The target was a nucleotide kinase from Methanospirillum, possibly a single domain of it.

Target sequence: MVNSMSNWKPPRFIITGEQGEGKTTLLLKILAELTNQGIRMQGIAAPGYFSDGIRSGFDILNVHSGRTVELCSAIPTANSTQYGRYYFRSEGLTFGKEILSQVPLPGQVDLLVIDEVGRFEIAGKVWGESIDHIMQTPRPPMIWTVRRSFVDAVTKRWPVQRQRIIDVGSENYDDFIDDMMNEIRLYRSETFHR

Starting nanobody, numbered sequentially along the chain: QVQLQESGGGLVQAGGSLRLSCAASGSLSSYNVMGWYRQAPGKQRELLASITGIGYTDYADSVKDRFTISRDNAKNTVYLQINSLKPEDTAVYYCNSRDLFSADSRQSYWGQGTQVTVSS

Predicted starting complex, target first:
């Protein structure tokens, strides 16, 4: 079937693995390489922070501005809700939702980043409603992190026509990055058509 | 691994201006973030402005009309132009450096600070 460029749909890239296997670390390495190549990105990452070598919580990172706000802590805090061993801050949840609500303007954003999408989002909590909105509007290529056990459910919950998945245990990420760069070039071509 | 040295503070009258400088020694990545913070006595340290290695800037709402951050990558130096100073701007001003994509979100480097005192 031969279709015009208007039928091209942005793909979703997924980094998968189990908790503690380094999905966010690999994501951040990839984002650093893309930044060095002039890729403009929008979205969130949830890097951990540590005290005495023990993970003490997570921050939400605005991947565009570099601003961070605490997402959760292992220690009970004001204005927090417990999920598992972590206490999620309302300020961090609001910060992440505000970032995800920003329209990714063509010519200014090449890649949307969402770290992490899992059980809570599938159930409509945390980022779930934000992702619902993103999937219903025009957008650039995306990269998500998803725990290995939830990849099937995430794919069914938010289907896309084209997707590529890499496991955090993979030894070579170059082809994955090359694919992302190629799709971003196509996206730029589609959005700067006029 | 990165050492930061602030300069440019001092005593200034209300309505005046200062230019703060922060010189970094050591290796900086192209995706690092340099920032200016301040801490007044009895208050928490607050972020004022940040700038990425490619020049993207972000400002706290309280200062975005008066402060300007800029960066000279060739000199590994970041600047904060602070205008229309008020007595409530009196604080120690700190430079900060961190990698935008560090696996530890709280790992960063701080300078010793430079005092800004605004008299009425």
């Amino acid at each position: 079937m031969v279709n015009s460029m208007s039928n091209w749909k942005p793909p979703r890239f997924i980094i998968t693995g189990e908790q503690g296997e380094g999905k966010t670390t690999l994501l951040l390495k990839i984002l650093a390489e893309l930044t060095n190549q002039g890729i403009r990105m929008q979205g969130i990452a949830a890097p951990g922070y540590f005290s005495d070598g023990i993970r003490s919580g997570f921050d939400i990172l605005n991947v565009h501005s570099g601003r961070t706000v605490e997402l959760c802590s292992a220690i009970p805090t004001a204005n927090s809700t417990q999920y598992g061993r972590y206490y999620f801050r309302s300020e961090g949840l609001t910060f992440g939702k505000e970032i995800l609500s920003q329209v990714p303007l063509p010519g200014q954003v090449d890649l949307l980043v969402i770290d992490e999408v899992g059980r809570f989002e599938i159930a409509g909590k945390v980022w779930g409603e934000s992702i619902d909105h993103i999937m219903q509007t025009p957008r650039p290529p995306m990269i998500w992190t998803v725990r290995r056990s939830f990849v099937d459910a995430v794919t069914k919950r938010w289907p896309v026509q084209r997707q590529r998945i890499i496991d955090v245990g993979s030894e070579n990420y170059d082809d994955f990055i090359d694919d992302m760069m190629n799709e971003i070039r196509l996206y730029r071509s589609e959005t700067f058509h006029r | 691994q990165v050492q930061l040295q602030e300069s440019g503070g001092g005593l200034v009258q209300a309505g005046g201006s200062l230019r703060l400088s922060c010189a970094a020694s050591g290796s900086l990545s192209s995706y690092n973030v340099m920032g200016w913070y301040r801490q007044a006595p009895g208050k928490q340290r607050e972020l004022l402005a940040s700038i990425t290695g490619i020049g993207y800037t972000d400002y706290a709402d309280s200062v975005k009309d008066r402060f300007t951050i800029s960066r000279d990558n060739a000199k590994n130096t970041v600047y904060l132009q602070i205008n229309s100073l008020k007595p409530e701007d009196t604080a120690v001003y700190y430079c900060n450096s961190r990698d935008l994509f560090s696996a530890d979100s709280r790992q960063s480097y701080w300078g010793q600070g430079t005092q800004v005192t605004v008299s009425s």

Every structure and binding outcome described here came from computational prediction, and none was measured.

## Candidate 1: Q107E

The first swap, Q107E, replaced a glutamine in the binder's CDR3 that had no lasting contact with the target. The predicted change in binding was an increase, and the variant became the incumbent. Glu107 made no lasting contact either, so the contacts did not explain the gain, although the added charge may have acted indirectly.

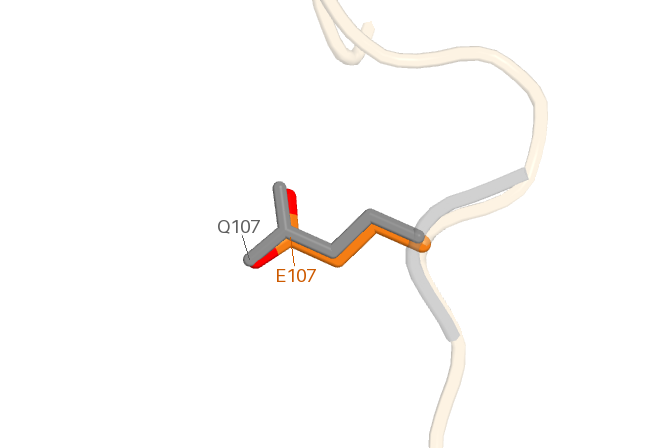
Close-up of Q107E, with the old side chain in gray and the new in orange; target residues, blue in these close-ups, are too distant to be drawn here. The close-ups each come from a single predicted structure, whose polar contacts are dashed; a bond that most other predictions lack is treated as absent in the text.

## Candidate 2: F101Y and S105D

Both swaps fell in CDR3. Phe101 had rested against the target's helical Leu28, Leu31 and Ala32, while Ser105 had touched its Pro47 and hydrogen-bonded to its Gly48 backbone and Asp59. In terms of predicted binding, the variant was severely impaired, and no reliable pose emerged. A hydroxyl on a hydrophobic patch and a carboxylate beside Asp59 were both plausible liabilities.

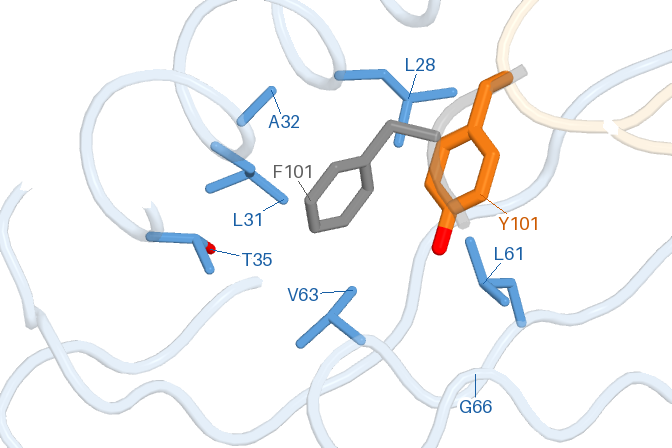
Close-up of F101Y with the target's Leu28, Leu31, Ala32, Thr35, Leu61, Val63 and Gly66.

## Candidate 3: D104M

D104M replaced a CDR3 aspartate that lay against the target's Phe50. This swap was predicted to make the nanobody bind more loosely. Methionine still met Phe50, and the binder's Ala103 reached the target's Thr25, but the neighboring Ser105 lost a hydrogen bond to the Gly48 backbone. The aspartate may have helped to hold the loop in shape.

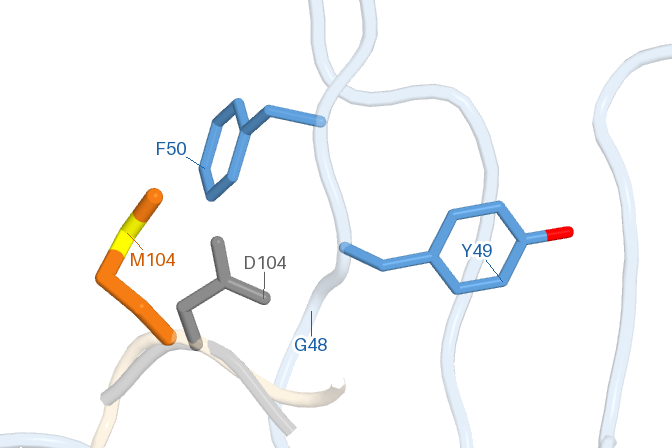
Close-up of D104M with the target's Gly48, Tyr49 and Phe50.

## Candidate 4: Y31A and S105R

Y31A removed a CDR1 ring that touched the target's Ala32, and S105R replaced the serine bonded to its Gly48 and Asp59. Placed in the incumbent, the pair seemed strongly unfavorable to predicted binding. Ala31 lost touch with the target. Arg105 met the target's Pro47, Leu61 and Thr68, but the serine's bonds disappeared, as did the salt bridge from the binder's Arg106 to Glu70. Either swap could have been responsible.

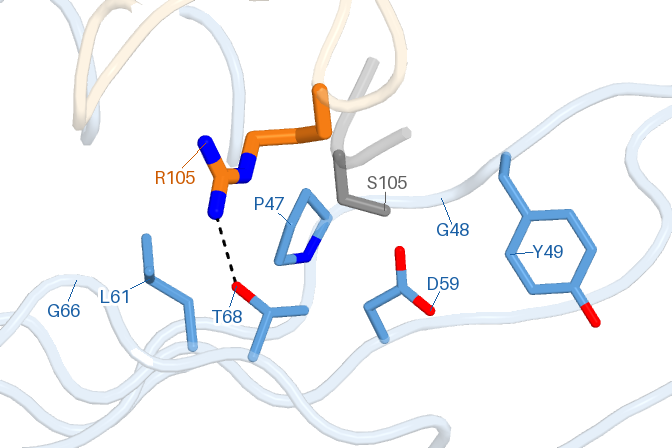
Close-up of S105R with target residues including Pro47, Gly48, Asp59, Leu61 and Thr68.

## Candidate 5: Y56I and S105L

Y56I altered a CDR2 tyrosine touching the target's His64, and S105L again replaced the serine bonded to Gly48 and Asp59. By the prediction, the variant probably bound about as strongly as the incumbent, which was retained. Ile56 kept the His64 contact, while Leu105 nestled among the target's Pro47, Leu61 and Thr68. Hydrophobic burial may have offset the lost serine bonds and the Glu70 salt bridge, which again disappeared.

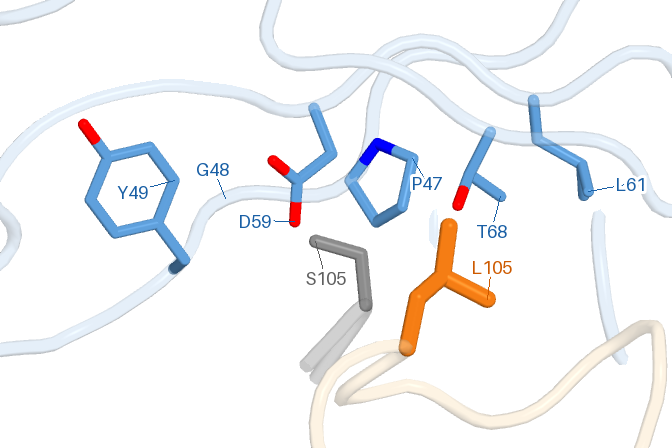
Close-up of S105L with target residues including Pro47, Asp59, Leu61 and Thr68.

## Candidate 6: V33W

V33W enlarged a CDR1 valine that had no persistent contact with the target. In the model, the mutant looked like an improvement, and it became the incumbent. Trp33 lay against the target's Gly66 and hydrogen-bonded to its Ser65 backbone, although the binder's Leu100 left Leu61. The indole apparently spanned a gap that valine could not, covering exposed backbone and offering it a donor.

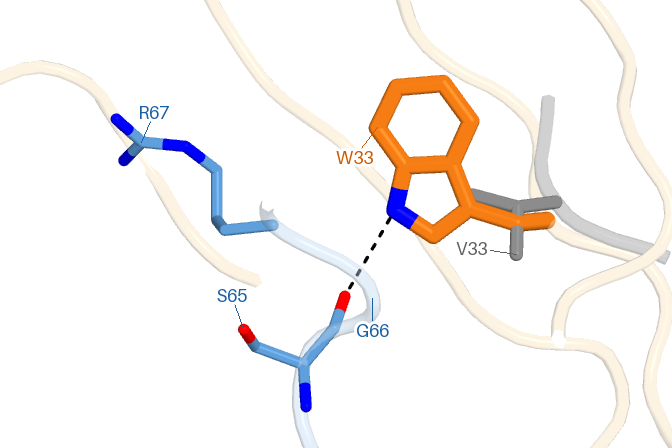
Close-up of V33W with the target's Ser65, Gly66 and Arg67.

## Candidate 7: F101I

F101I replaced the CDR3 ring seated against the target's Leu28, Leu31, Ala32 and Leu61. The computed change in binding was negligible, and the incumbent stayed. Ile101 touched the target's Leu28 and Lys29 and bonded through its backbone to Thr25. The binder's Tyr31 gained Leu31 and the Val63 backbone, while Trp33 lost its hydrogen bond. The patch seemed to accept another nonpolar residue through rearrangement.

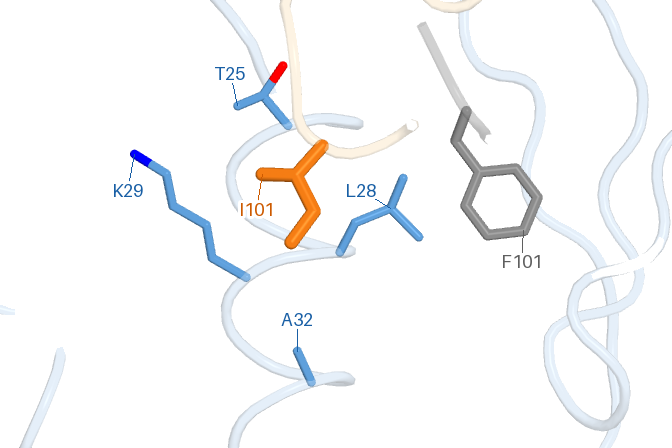
Close-up of F101I, with the old binder laid onto the new pose, showing the target's Thr25, Leu28, Lys29 and Ala32.

## Candidate 8: D104Y

D104Y put an aromatic ring in place of the CDR3 aspartate beside the target's Phe50. Predicted binding was greatly impaired. Tyr104 left Phe50 for the target's Pro47 and Asp59, and the binder's Ser105 lost its Pro47 contact and its backbone pairing with Gly48. The binder's Arg98 also switched from Gly66 to Thr68. As with methionine, a larger, uncharged side chain appeared to disturb the loop's register.

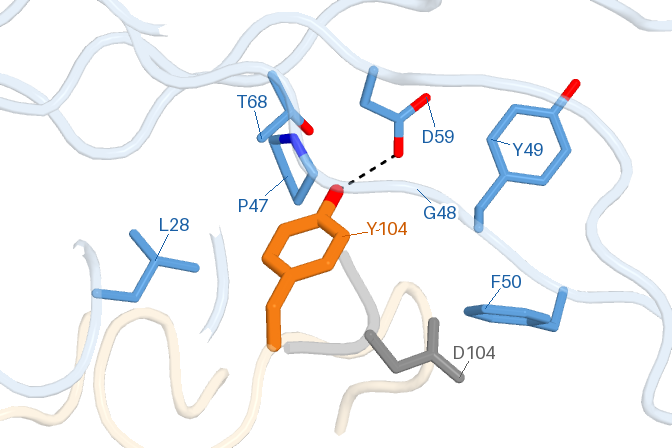
Close-up of D104Y with target residues including Pro47, Gly48, Phe50 and Asp59.

## Candidate 9: I54Q and S102A

Ile54 in CDR2 had only grazed the target's Thr35, and Ser102 in CDR3 its Leu28 and Pro47. With I54Q and S102A together, the nanobody was predicted to bind more tightly, and both swaps entered the incumbent. Gln54 settled against Thr35 and hydrogen-bonded to the target's Ile39 backbone, and the binder's Ser30 gained a bond to the Asn36 backbone. Ala102 remained marginal. The new bonds suggested a role for glutamine, though this candidate could not separate the swaps.

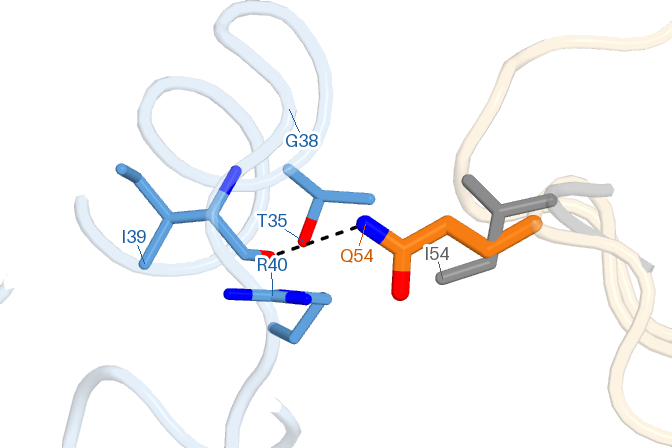
Close-up of I54Q with the target's Thr35, Gly38, Ile39 and Arg40.

## Candidate 10: D104G and R106Q

These swaps removed two CDR3 charges. Asp104 had touched the target's Phe50, while Arg106 had lain along its Tyr49 and formed salt bridges with Asp59 and Glu70. The combination appeared highly unfavorable to modelled binding and yielded no dependable pose. Glutamine could not balance the acidic pair, and glycine may have loosened the loop.

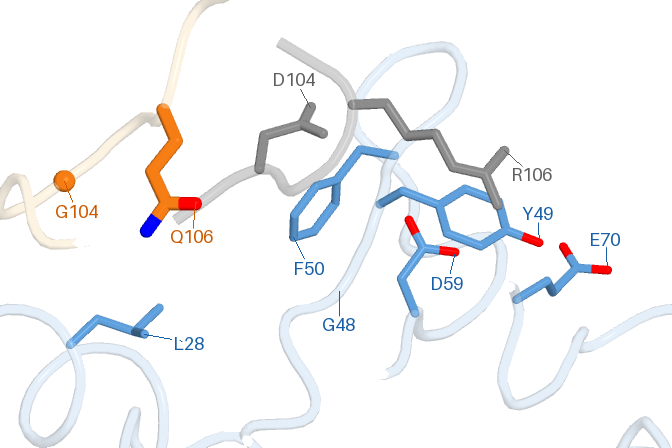
Close-up of R106Q and D104G, laid onto the earlier design's pose, with target residues including Tyr49, Phe50, Asp59 and Glu70.

## Candidate 11: Q54S

Q54S shortened the CDR2 glutamine that met the target's Thr35 and Ile39 backbone. The variant was expected to bind much less strongly. Ser54 held no contact, and the binder's Ser30 and Tyr31 lost Asn36 and Ala32, respectively. Polarity alone seemed insufficient: glutamine probably combined the reach that serine lacked with the hydrogen bonding that isoleucine lacked.

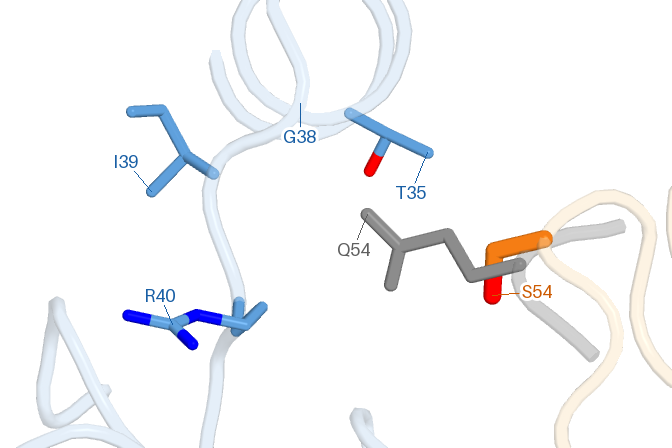
Close-up of Q54S with the target's Thr35, Gly38, Ile39 and Arg40.

## Candidate 12: S30R and R98A

Ser30 in CDR1 had touched the target's Thr35 and bonded to both the side chain and backbone of Asn36, while Arg98 in CDR3 had bonded to its Gly66 backbone. In the prediction, the S30R and R98A mutant looked like a long step backward. Arg30 kept only the Asn36 backbone bond, and Ala98 no longer reached the target. Polar anchoring was thus reduced at separate sites, and either loss may have dominated.

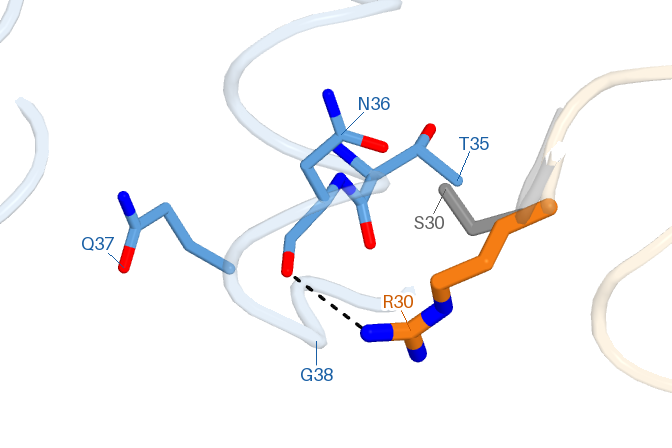
Close-up of S30R with the target's Thr35, Asn36, Gln37 and Gly38.

## Candidate 13: Y31I and Y56D

Tyr31 in CDR1 had covered the target's Ala32, Thr35 and Asn36, and Tyr56 in CDR2 its His64 and Ser65. The predicted effect of Y31I with Y56D was a large decrease in binding. Ile31 lost the helix, Asp56 retained only His64, and the binder's Ser30 released Asn36. The smaller side chains probably covered these surfaces less well, though their separate costs were unknown.

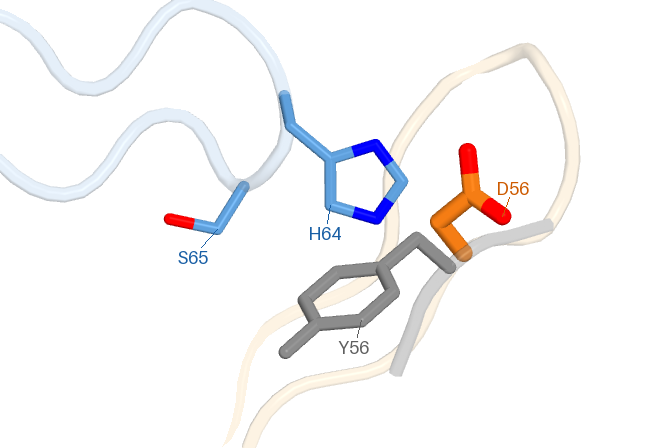
Close-up of Y56D with the target's His64 and Ser65.

## Candidate 14: R106K

R106K conserved the charge of the CDR3 arginine that touched the target's Tyr49 and bridged its Asp59 and Glu70. As far as computed binding was concerned, the variant was badly impaired. Lys106 kept Tyr49 and Asp59 but lost Glu70. Arginine's broad guanidinium group could presumably engage both carboxylates at once, whereas lysine's compact amine could not.

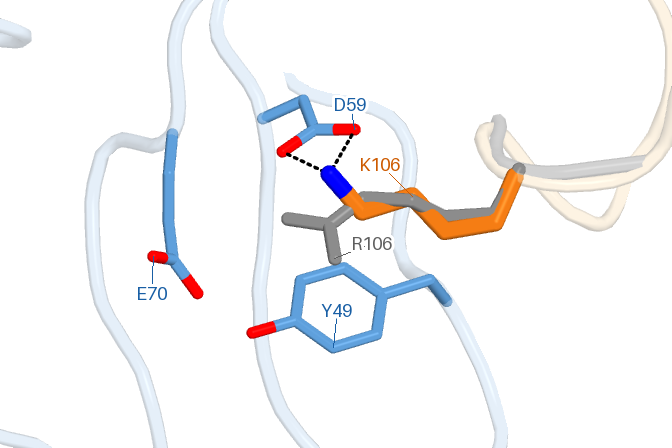
Close-up of R106K with the target's Tyr49, Asp59 and Glu70.

## Candidate 15: S30F and Y56R

S30F replaced the CDR1 serine bonded to the target's Asn36, and Y56R the CDR2 ring over its His64 and Ser65. This version was predicted to bind far more loosely. Phe30 touched Asn36 without bonding, Arg56 bonded to His64 but left Ser65, and the binder's Gln54 lost its bond to Ile39. Bulk at position 30 may have unseated that region, but the arginine could also have contributed.

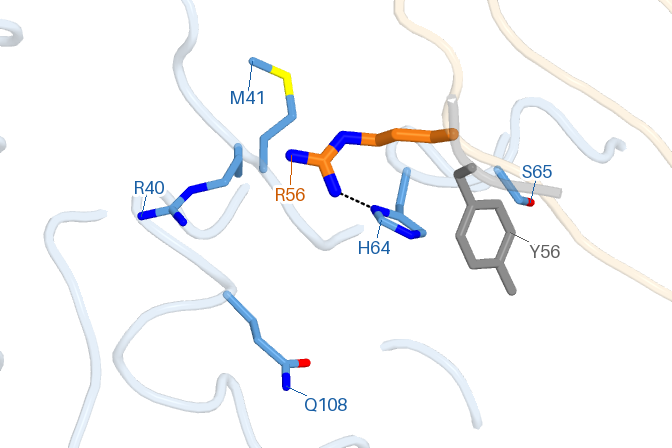
Close-up of Y56R with the target's Arg40, Met41, His64, Ser65 and Gln108.

## Candidate 16: D58N and L100Y

Asp58 in CDR2 had by now only brushed the target's Ser65 and Arg67, while Leu100 in CDR3 rested on its Gly66. Introduced into the incumbent, D58N and L100Y seemed very unfavorable to predicted binding, and the complex could not be modelled with confidence. Tyrosine may have crowded the Gly66 surface, or neutralizing the aspartate may have removed an attraction to Arg67.

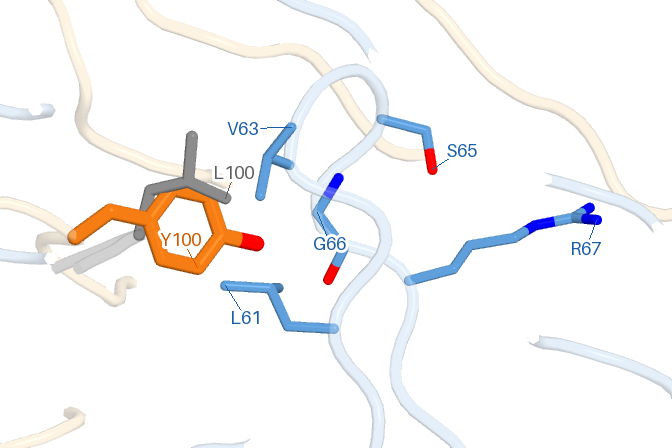
Close-up of L100Y, laid onto the earlier design's pose, with the target's Leu61, Val63, Ser65, Gly66 and Arg67.

## Candidate 17: W33T

W33T removed the CDR1 indole that covered the target's Gly66 and bonded to its Ser65 backbone. According to the model, the variant probably bound less strongly. Thr33 scarcely reached Gly66, and the pose shifted: the binder's Tyr31 moved toward the target's Leu31, Leu61 and Val63, and Ser30 released Asn36. Like valine, threonine appeared too short for this site.

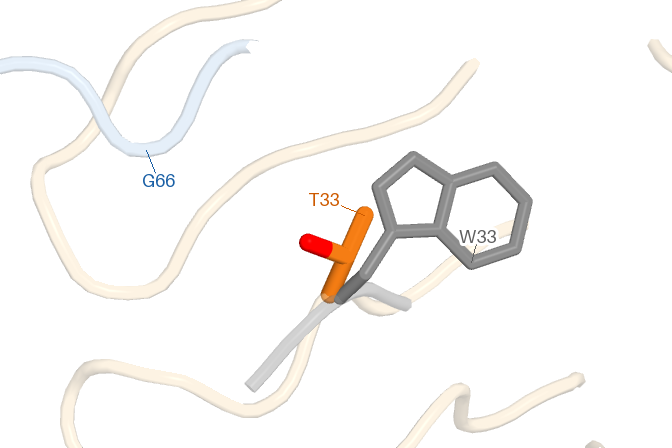
Close-up of W33T, with the old binder laid onto the new pose, showing the target's Gly66.

## Candidate 18: F101Y

F101Y, now alone, added a hydroxyl to the CDR3 ring touching the target's Leu28, Leu31, Ala32 and Leu61. In predicted binding, the mutant looked like a major step backward. Tyr101 bonded to the target's Thr35 but left Leu61, while the binder's Tyr31 lost Thr35 and Asn36, and Ser30 lost its Asn36 backbone bond. Since isoleucine had been tolerated, the hydroxyl was the likely difficulty, perhaps because it displaced CDR1 from the helix.

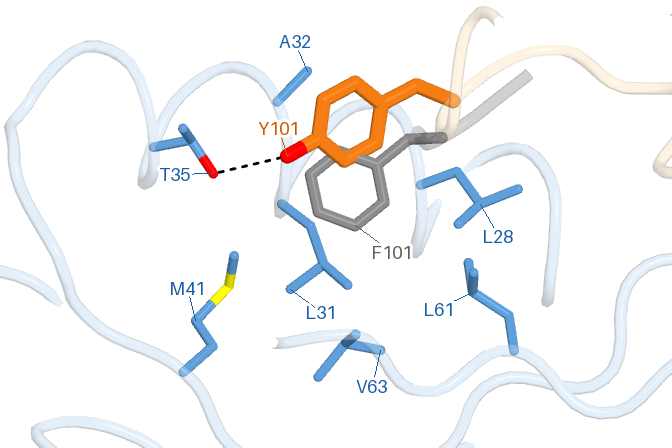
Close-up of F101Y with target residues including Leu28, Leu31, Ala32, Thr35 and Leu61.

## What the predictions favored

The best design was candidate 9, which carried Q107E, V33W, I54Q and S102A. It had a confidently modelled interface and was predicted to bind far better than the starting nanobody.

Final sequence: QVQLQESGGGLVQAGGSLRLSCAASGSLSSYNWMGWYRQAPGKQRELLASITGQGYTDYADSVKDRFTISRDNAKNTVYLQINSLKPEDTAVYYCNSRDLFAADSRESYWGQGTQVTVSS

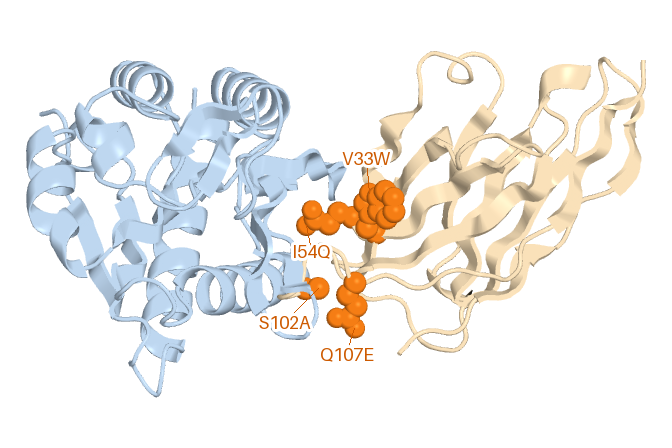
The whole final complex, with the target in pale blue, the binder in pale orange and the side chains that differ from the start as orange spheres.

Along the target's helix, the predictions favored a nonpolar residue, phenylalanine or isoleucine, at binder position 101 against Leu28 and its neighbors. Near the helix end, they favored glutamine at 54 to reach the Ile39 backbone. The binder's Ser30 and Tyr31 held Ala32, Thr35 and Asn36, and designs replacing either fared poorly, though always with a second swap.

At the target's loop from His64 to Gly66, the predictions favored tryptophan at binder position 33, supported by Tyr56, Arg98 and Leu100, none of which was tested alone. At the target's strands, they favored arginine at 106 for Asp59 and Glu70, and aspartate at 104 beside Phe50. The binder's Ser105 supplied hydrogen bonds to Gly48 and Asp59, although leucine was tolerated there alongside Y56I. Glutamate at 107 was preferred without any direct contact.

The changes to avoid, by these predictions, were short side chains at 33 and 54, tyrosine at 101, methionine or tyrosine at 104, and even the conservative lysine at 106. A new contact generally helped only when the neighboring hydrogen bonds and salt bridges survived.